Client: What chemical problem does this site on the bacterial sporulation protein YqfC pose?

Consultant: Its strands and loops mix isoleucines and tyrosines with charged side chains, so a binder must cover greasy surface without stranding polar groups. All structures and binding outcomes here are computed rather than measured.

Client: The target is: MPRREMVVESLKLPKDSILGASIVTLTGNTDAFVENYRGIIEYTGDLILLQGKTCKIKICGKRLCIDYYTNEDMKISGLIEQICYL

The starting antibody Fv is: VH: EVQLVQSGAEVKKPGASVKVSCKASGYISDTDIIHWVRQAPGQGLEWIGGIKVYAGKTKYRQKFQGRVTMTADTSTSTVYMELSSLRSEDTAVYYCARAKFIIILGRLVSITDVWGQGTLVTVSS VL: DVQVTQSPSSLSASVGDRVTITCRSSQSLSGRLGYSGLSWYLHKPGKAPQLLIYEVSSRASGVPDRFSGSGSGTDFTLTISSLQPEDFATYYCMQSQIYPLTFGQGTKVEIK

This is the structural model for those sequences.
């Protein structure tokens, strides 16, 4: 597909106006992309704890990093060992 | 408290490489970043890149991609920045700086609060 | 990249003067949580940069209360309420919310 799809994705609608559910997309056990998170509760190399709309998202592992983030989206890398909803 | 001590001044020829060290004393968290920032004569501050000390992950400003490599030796609490294919416009004072993270009201806040003393790198023929 | 533009590029002032420096980003630094990754630094020749303000308005440890920061969105201000002899320096804003980190071009504060 030409670059049209990337431009559309970069112009996403505000997530508040669509649906507030958090989305976690895993690529193997080394990468996670979180959409529609509401806040960051804790960040260490072993634990990333996020506030979602209705639940918390607990990501446990080793050498965890937040590679980049916005107020709504976050990219996490490292060795991901466990993901729990709280 | 954290202090950052950098290696001494370097004089290099165009085309050479330079490797600057930045040794941390005191506590460095497993999420802390060491940034590298330079100031050429008569210019402002320019971010080169950063390294997450514990994880070893790097992020480089695009103009330096391919010429810069940042590494960390956690056993000695030392970070290195190597810049290759030096040009005269690379003459600058190079600083390392520690960024820590804190959480304020659900936000992740980066605070770059500790700077090294600077390392003058001069590139001349 | 987020461009960050300071104004003025230089100014002359006397001890006791109120000094205001502005910083404008090319895109909003505001988020849903109401914060901006914007900080201010003081830099003197031969010295390392010194953090003054982080998170728009929070003073770093040991920074006198004559330094204050304000702003939101794309427009930010550093204010020195009563300039002291040690405040003659170059001031930089830096945005750290979106990679790459970017600095303003600097504002040199000189003695009149």
């Amino acid at each position: 597909m030409p670059r049209r799809e990337m431009v559309v994705e970069s112009l996403k609608l505000p997530k508040d106006s669509i649906l507030g559910a958090s989305i976690v997309t895993l690529t193997g056990n080394t990468d996670a992309f979180v959409e529609n998170y509401r806040g960051i509760i804790e960040y260490t190399g072993d634990l990333i704890l996020l506030q979602g709309k209705t639940c918390k998202i607990k990501i446990c592992g080793k050498r965890l990093c937040i590679d980049y983030y916005t107020n709504e989206d976050m990219k996490i890398s490292g060795l991901i060992e466990q993901i729990c909803y709280l | 408290e954290v202090q950052l001590v950098q290696s001494g001044a370097e004089v290099k020829k165009p085309g050479a490489s330079v490797k600057v060290s930045c040794k941390a004393s005191g506590y460095i968290s497993d999420t802390d970043i060491i940034h590298w920032v330079r100031q050429a004569p008569g210019q402002g501050l320019e971010w080169i890149g950063g390294i997450k000390v514990y994880a070893g992950k790097t992020k480089y400003r695009q103009k330096f991609q391919g010429r810069v490599t940042m590494t960390a030796d956690t056993s000695t609490s030392t970070v290195y920045m190597e810049l290759s294919s030096l040009r005269s416009e690379d003459t600058a004072v190079y600083y390392c700086a520690r960024a820590k993270f804190i959480i304020i009201l659900g936000r992740l806040v980066s605070i770059t609060d500790v700077w090294g003393q600077g390392t003058l790198v001069t590139v001349s023929s | 990249d987020v461009q960050v533009t300071q104004s003025p590029s230089s100014l002359s002032a006397s001890v006791g003067d109120r000094v205001t420096i502005t910083c404008r980003s090319s895109q909003s630094l505001s988020g849903r949580l109401g914060y901006s990754g914007l900080s201010w630094y003081l830099h003197k020749p031969g010295k390392a940069p010194q953090l003054l303000i982080y998170e728009v308005s929070s003073r770093a440890s040991g920074v006198p209360d004559r330094f204050s920061g304000s702003g939101s969105g794309t427009d930010f201000t550093l204010t020195i309420s009563s300039l002291q002899p040690e405040d003659f320096a170059t001031y930089y804003c830096m945005q750290s919310q979106i990679y790459p980190l970017t600095f303003g071009q600097g504002t040199k504060v000189e003695i009149k």

Consultant: Numbering is sequential along each chain. H: and L: mark the heavy and light chains; unprefixed residues are the target's. The reference is the best design so far.

Client: H:T31L + H:L108F: good idea or bad for binding? H:Thr31 rests against Tyr43 and Thr44; H:Leu108 contacts Ile40, Tyr43 and Tyr69, its backbone hydrogen-bonding to Tyr69.

Consultant: Bad idea; predicted binding drops sharply. No reliable pose emerges. Larger side chains may crowd the area around Tyr43, but neither mutation can be blamed alone.

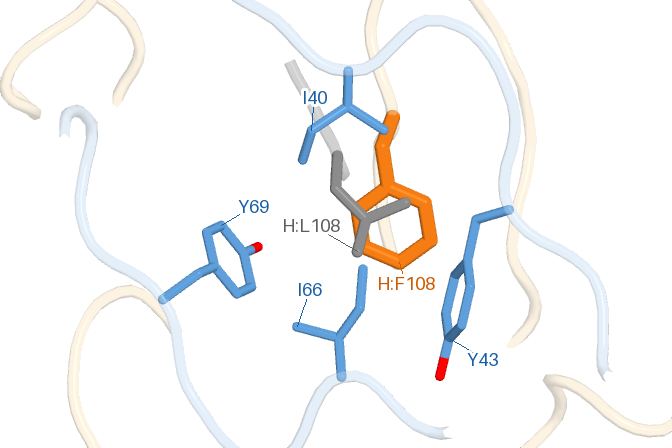
H:L108F overlaid on the earlier pose, with the old side chain gray, the new orange, and target Ile40, Tyr43, Ile66 and Tyr69 blue. Throughout, dashed lines are the polar contacts of just the one model drawn; only those that persist from model to model count as bonds in the text.

Client: Would H:I103L count as affinity-maturing? The isoleucine lies against Ile40 and Glu42.

Consultant: No, it severely erodes predicted affinity, and the complex becomes uncertain. Leucine is equally large and similarly greasy, so the fit probably depends on isoleucine's branching next to the backbone.

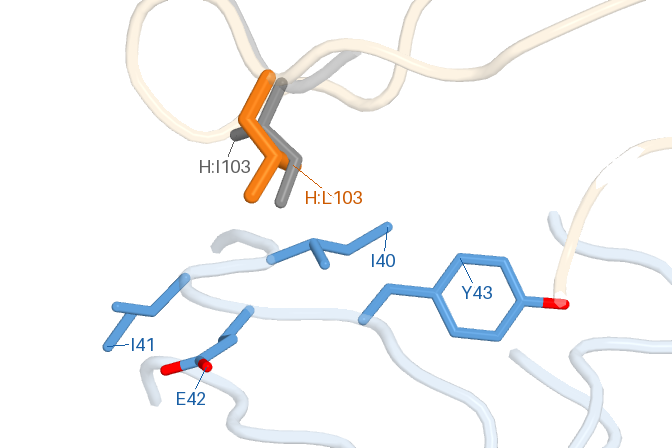
H:I103L with target Ile40, Ile41, Glu42 and Tyr43.

Client: Would H:D30L + H:I103F + L:L33F be preferred over the reference? Besides that isoleucine, it replaces H:Asp30, which hydrogen-bonds to Gly45's backbone, and L:Leu33, which grazes Arg38 and Gly39.

Consultant: No, the reference is predicted to bind far better. This design has no dependable placement. That fits a strict shape requirement at H:103, though the other mutations may contribute.

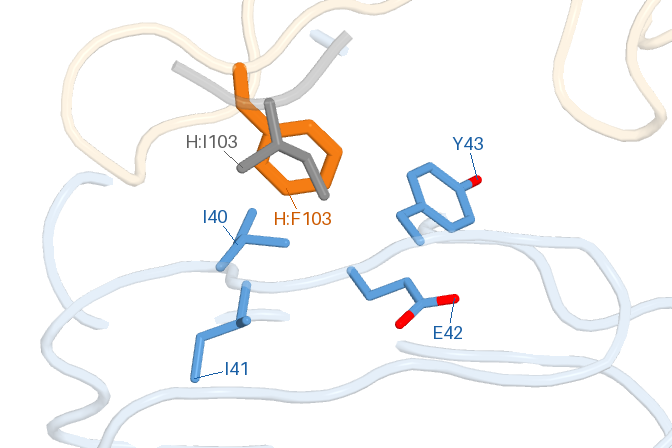
H:I103F with target Ile40, Ile41, Glu42 and Tyr43.

Client: Is L:R32N + L:Y35S a good idea? L:Arg32 touches Asn71 and salt-bridges Glu72, but sits near positive Arg38. L:Tyr35 brushes Tyr69.

Consultant: Neither good nor bad; predicted binding holds steady, and the reference stays. L:Asn32 contacts Tyr69 and hydrogen-bonds to its backbone, while L:Ser35 only skims it. L:Leu33 gains a backbone hydrogen bond to Asn71, and H:Asp30 settles against Gly45. These gains may offset the lost bridge.

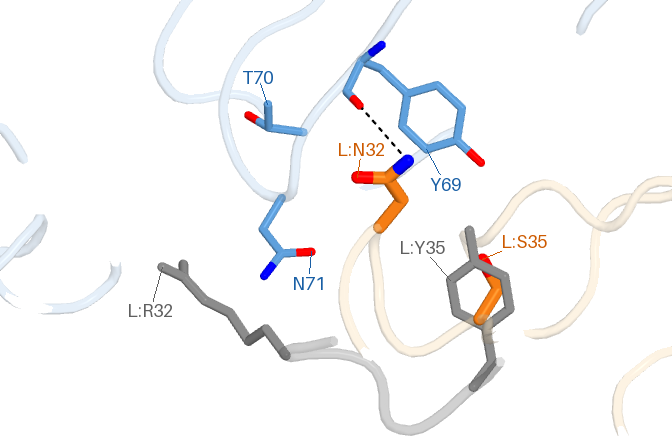
L:R32N + L:Y35S with target Tyr69, Thr70 and Asn71, the old binder overlaid on the new pose.

Client: Would H:K52R mature affinity? The lysine rests on Cys65 and hydrogen-bonds to Ile66's backbone.

Consultant: Yes, predicted affinity rises, making this the reference. Arginine keeps both contacts and adds a hydrogen bond to Tyr43, while L:Leu33 now meets Asn71. The broad guanidinium group probably helps by bridging Tyr43 and Ile66.

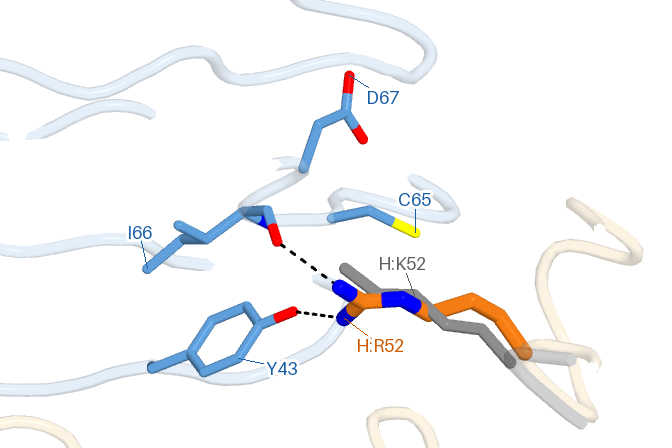
H:K52R with target Tyr43, Cys65, Ile66 and Asp67.

Client: Is H:D30S + H:T31Y + L:R32E preferable? H:Asp30 bonds to Gly45 near negative Asp46, H:Thr31 touches Tyr43 and Thr44, and L:Arg32 engages Asn71 and Glu72.

Consultant: No, the reference is expected to bind far better. No convincing pose forms. Tyrosine may be too bulky, or glutamate may repel Glu72, but their effects cannot be separated.

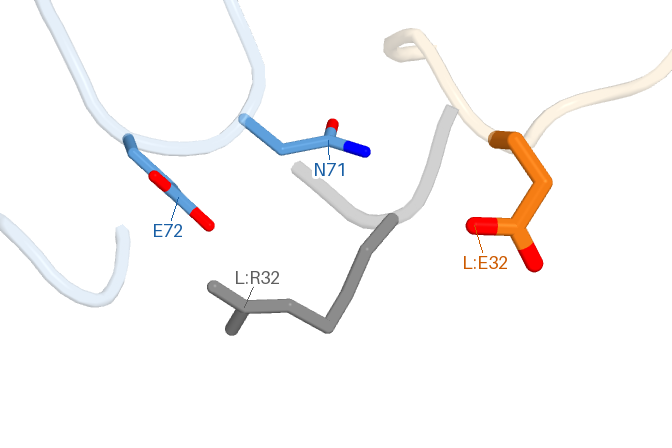
L:R32E with target Asn71 and Glu72.

Client: H:R52P, replacing the arginine that links Tyr43, Cys65 and Ile66: good or bad?

Consultant: Bad; modelled binding drops. Proline only grazes Cys65 and cannot donate hydrogen bonds, which likely explains the loss. H:Lys57 also loses its bond to Ser77, though it gains a salt bridge to Asp31, and L:Arg32 comes against Arg38.

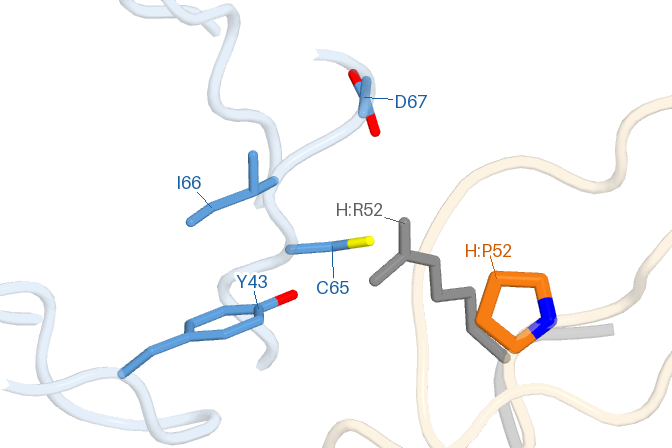
H:R52P with target Tyr43, Cys65, Ile66 and Asp67.

Client: Is H:G106L + H:V109W + L:R32K affinity-maturing? H:Gly106 hydrogen-bonds backbone to backbone with Ile40, H:Val109 skims Tyr69, and L:Arg32 holds Asn71 and Glu72 near Arg38.

Consultant: Yes, computed affinity improves, and all three carry forward. H:Leu106 keeps the backbone bond and covers Gly39 and Ile41, while H:Trp109 hardly reaches Tyr69. L:Lys32 retains a backbone bond to Asn71, losing both the salt bridge and the proximity to Arg38. Added hydrophobic burial or reduced repulsion could be responsible.

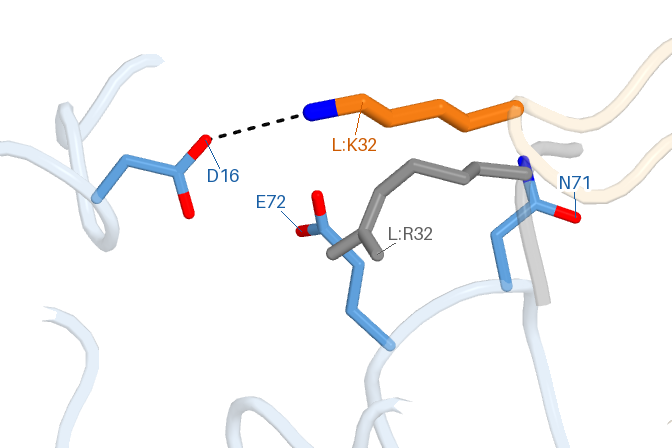
L:R32K with target Asp16, Asn71 and Glu72, the old binder overlaid on the new pose.

Client: Would H:L108F + L:Y35R engage the target better? H:Leu108 sits among Ile40, Tyr43 and Tyr69, and L:Tyr35 now leans on Tyr69.

Consultant: No, predicted binding is far weaker. H:Phe108 keeps Ile40 and Tyr69 but trades Tyr43 for Ile66, and L:Arg35 makes no lasting contact. Disturbed packing around the target's tyrosines plausibly outweighs a new hydrogen bond from H:Arg107 to Arg38's backbone.

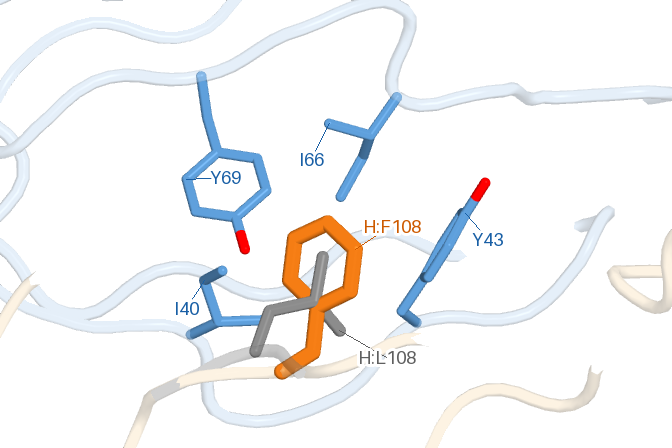
H:L108F with target Ile40, Tyr43, Ile66 and Tyr69.

Client: Good idea or bad: H:K57L + L:I98L? H:Lys57 salt-bridges Asp67 and hydrogen-bonds to Ser77; L:Ile98 just brushes Val7.

Consultant: Bad; predicted binding falls steeply. H:Leu57 merely grazes Cys65, L:Leu98 has no stable contact, and H:Arg52 loses its bond to Ile66. Leucine's inability to replace lysine's polar interactions is the likeliest cause, though it is not isolated.

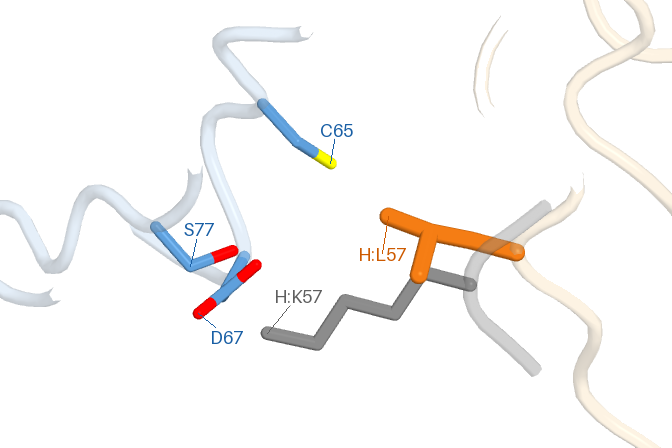
H:K57L with target Cys65, Asp67 and Ser77.

Client: Does L:A60L mature affinity? The alanine has no consistent target contact.

Consultant: No, predicted affinity stays flat, so the reference stands. Leucine finds no partner either, presumably lying too far away.

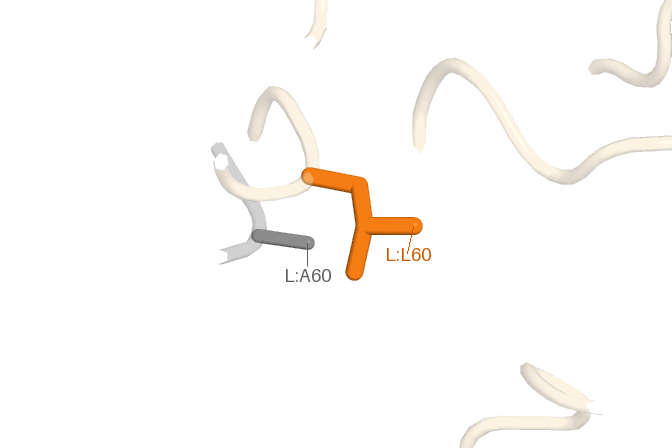
L:A60L, with no target residue close enough to draw.

Client: Is H:S110P preferred? The serine lightly touches Tyr69.

Consultant: No; neither is predicted to bind better, so serine stays. Proline is just as peripheral, which may explain the tolerance. H:Asp30 gains packing on Gly45, and H:Arg107 contacts Asn71 and bonds to its backbone, without evident benefit.

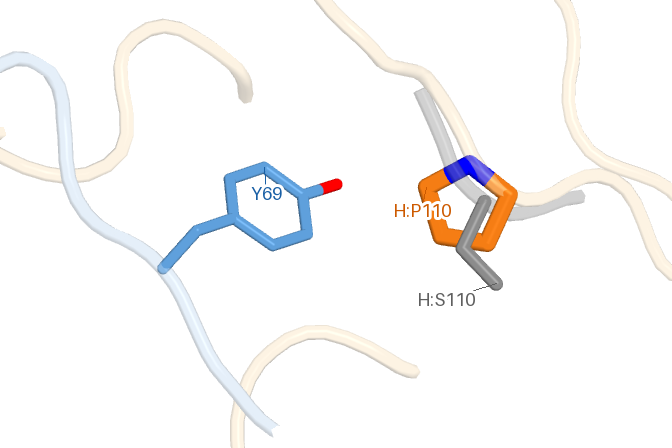
H:S110P with target Tyr69.

Client: Is H:T31N + L:L33R good for binding? H:Thr31 contacts Tyr43 and Thr44; L:Leu33 rests on Asn71.

Consultant: No, modelled binding drops. H:Asn31 touches and hydrogen-bonds to Tyr43 but leaves Thr44, and L:Arg33 disengages. The new bond apparently cannot repay the lost packing.

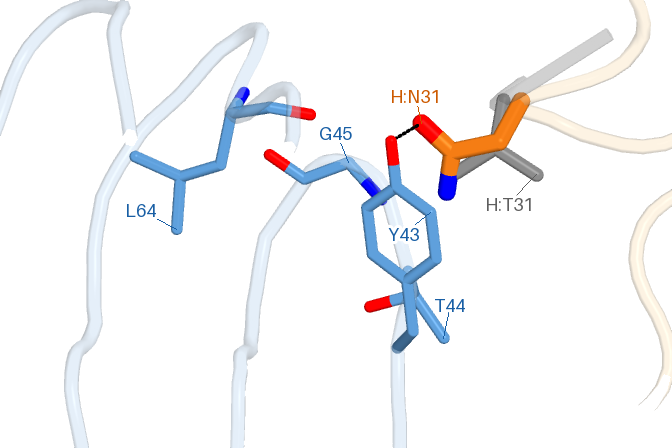
H:T31N with target Tyr43, Thr44, Gly45 and Leu64.

Client: Would H:A55S + H:F101Y mature affinity? H:Ala55 lies against Arg63, and H:Phe101 against Tyr43.

Consultant: No, it erodes predicted affinity. Both contacts persist, so they don't explain the decline. Each mutation adds a hydroxyl, which might shed water without finding a partner.

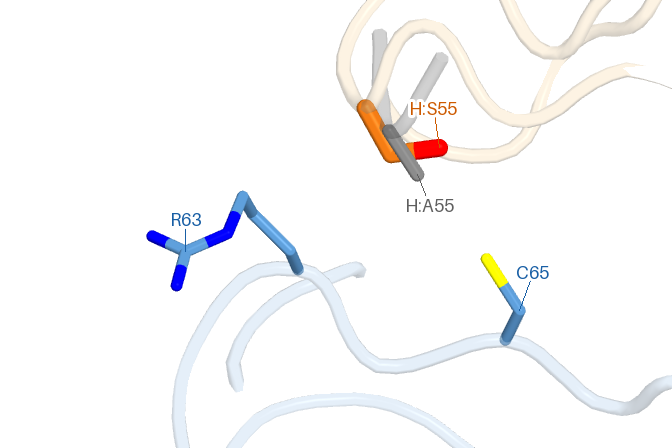
H:A55S with target Arg63 and Cys65.

Client: Would H:L105E + H:W109I be preferred? H:Leu105 makes no sustained contact, and H:Trp109 grazes Tyr69.

Consultant: Yes, it is predicted to bind better and becomes the reference. H:Glu105 remains unengaged and H:Ile109 only brushes Tyr69, so the contacts leave the gain unexplained. An effect on the loop's shape or solvation is possible.

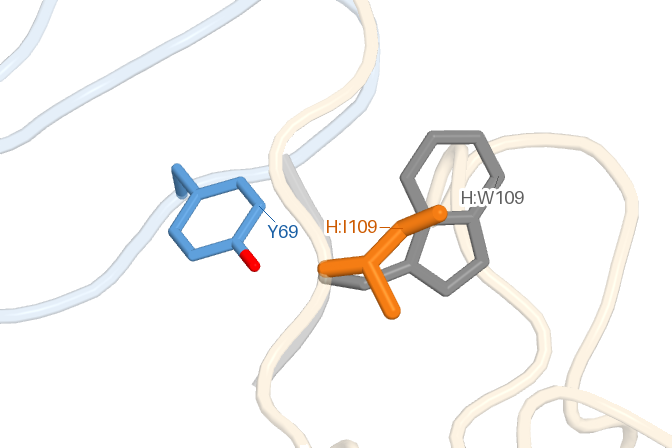
H:W109I with target Tyr69.

Client: Which design is best overall?

Consultant: The one carrying H:K52R + H:L105E + H:G106L + H:V109I + L:R32K. It has a confidently modelled interface and is predicted to bind far better than the start: VH: EVQLVQSGAEVKKPGASVKVSCKASGYISDTDIIHWVRQAPGQGLEWIGGIRVYAGKTKYRQKFQGRVTMTADTSTSTVYMELSSLRSEDTAVYYCARAKFIIIELRLISITDVWGQGTLVTVSS VL: DVQVTQSPSSLSASVGDRVTITCRSSQSLSGKLGYSGLSWYLHKPGKAPQLLIYEVSSRASGVPDRFSGSGSGTDFTLTISSLQPEDFATYYCMQSQIYPLTFGQGTKVEIK

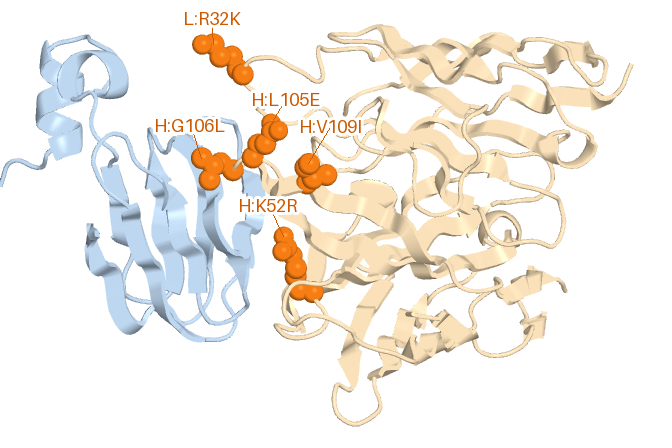
The final complex, with the target pale blue, the binder pale orange, and side chains that differ from the start as orange spheres.

Client: So what does this target want?

Consultant: The predictions favor closely fitted hydrophobic side chains over Ile40, Ile41, Tyr43 and Tyr69: H:Phe101, H:Ile103, H:Leu106, H:Leu108 and L:Tyr35, supported by backbone bonds to Ile40 and Asn71. Alongside, they favor long, positive hydrogen-bond donors: H:Arg52 for Tyr43 and Ile66, and H:Lys57 for Asp67 and Ser77. Compact H:Thr31 suits Tyr43 and Thr44.

The clearest things to avoid are altered branching at H:103 and proline at H:52. With less certainty, because those mutations come in combinations, the predictions also disfavor extra bulk at H:31 or H:108, leucine at H:57, added hydroxyls at H:55 and H:101, and arginine at L:33 or L:35.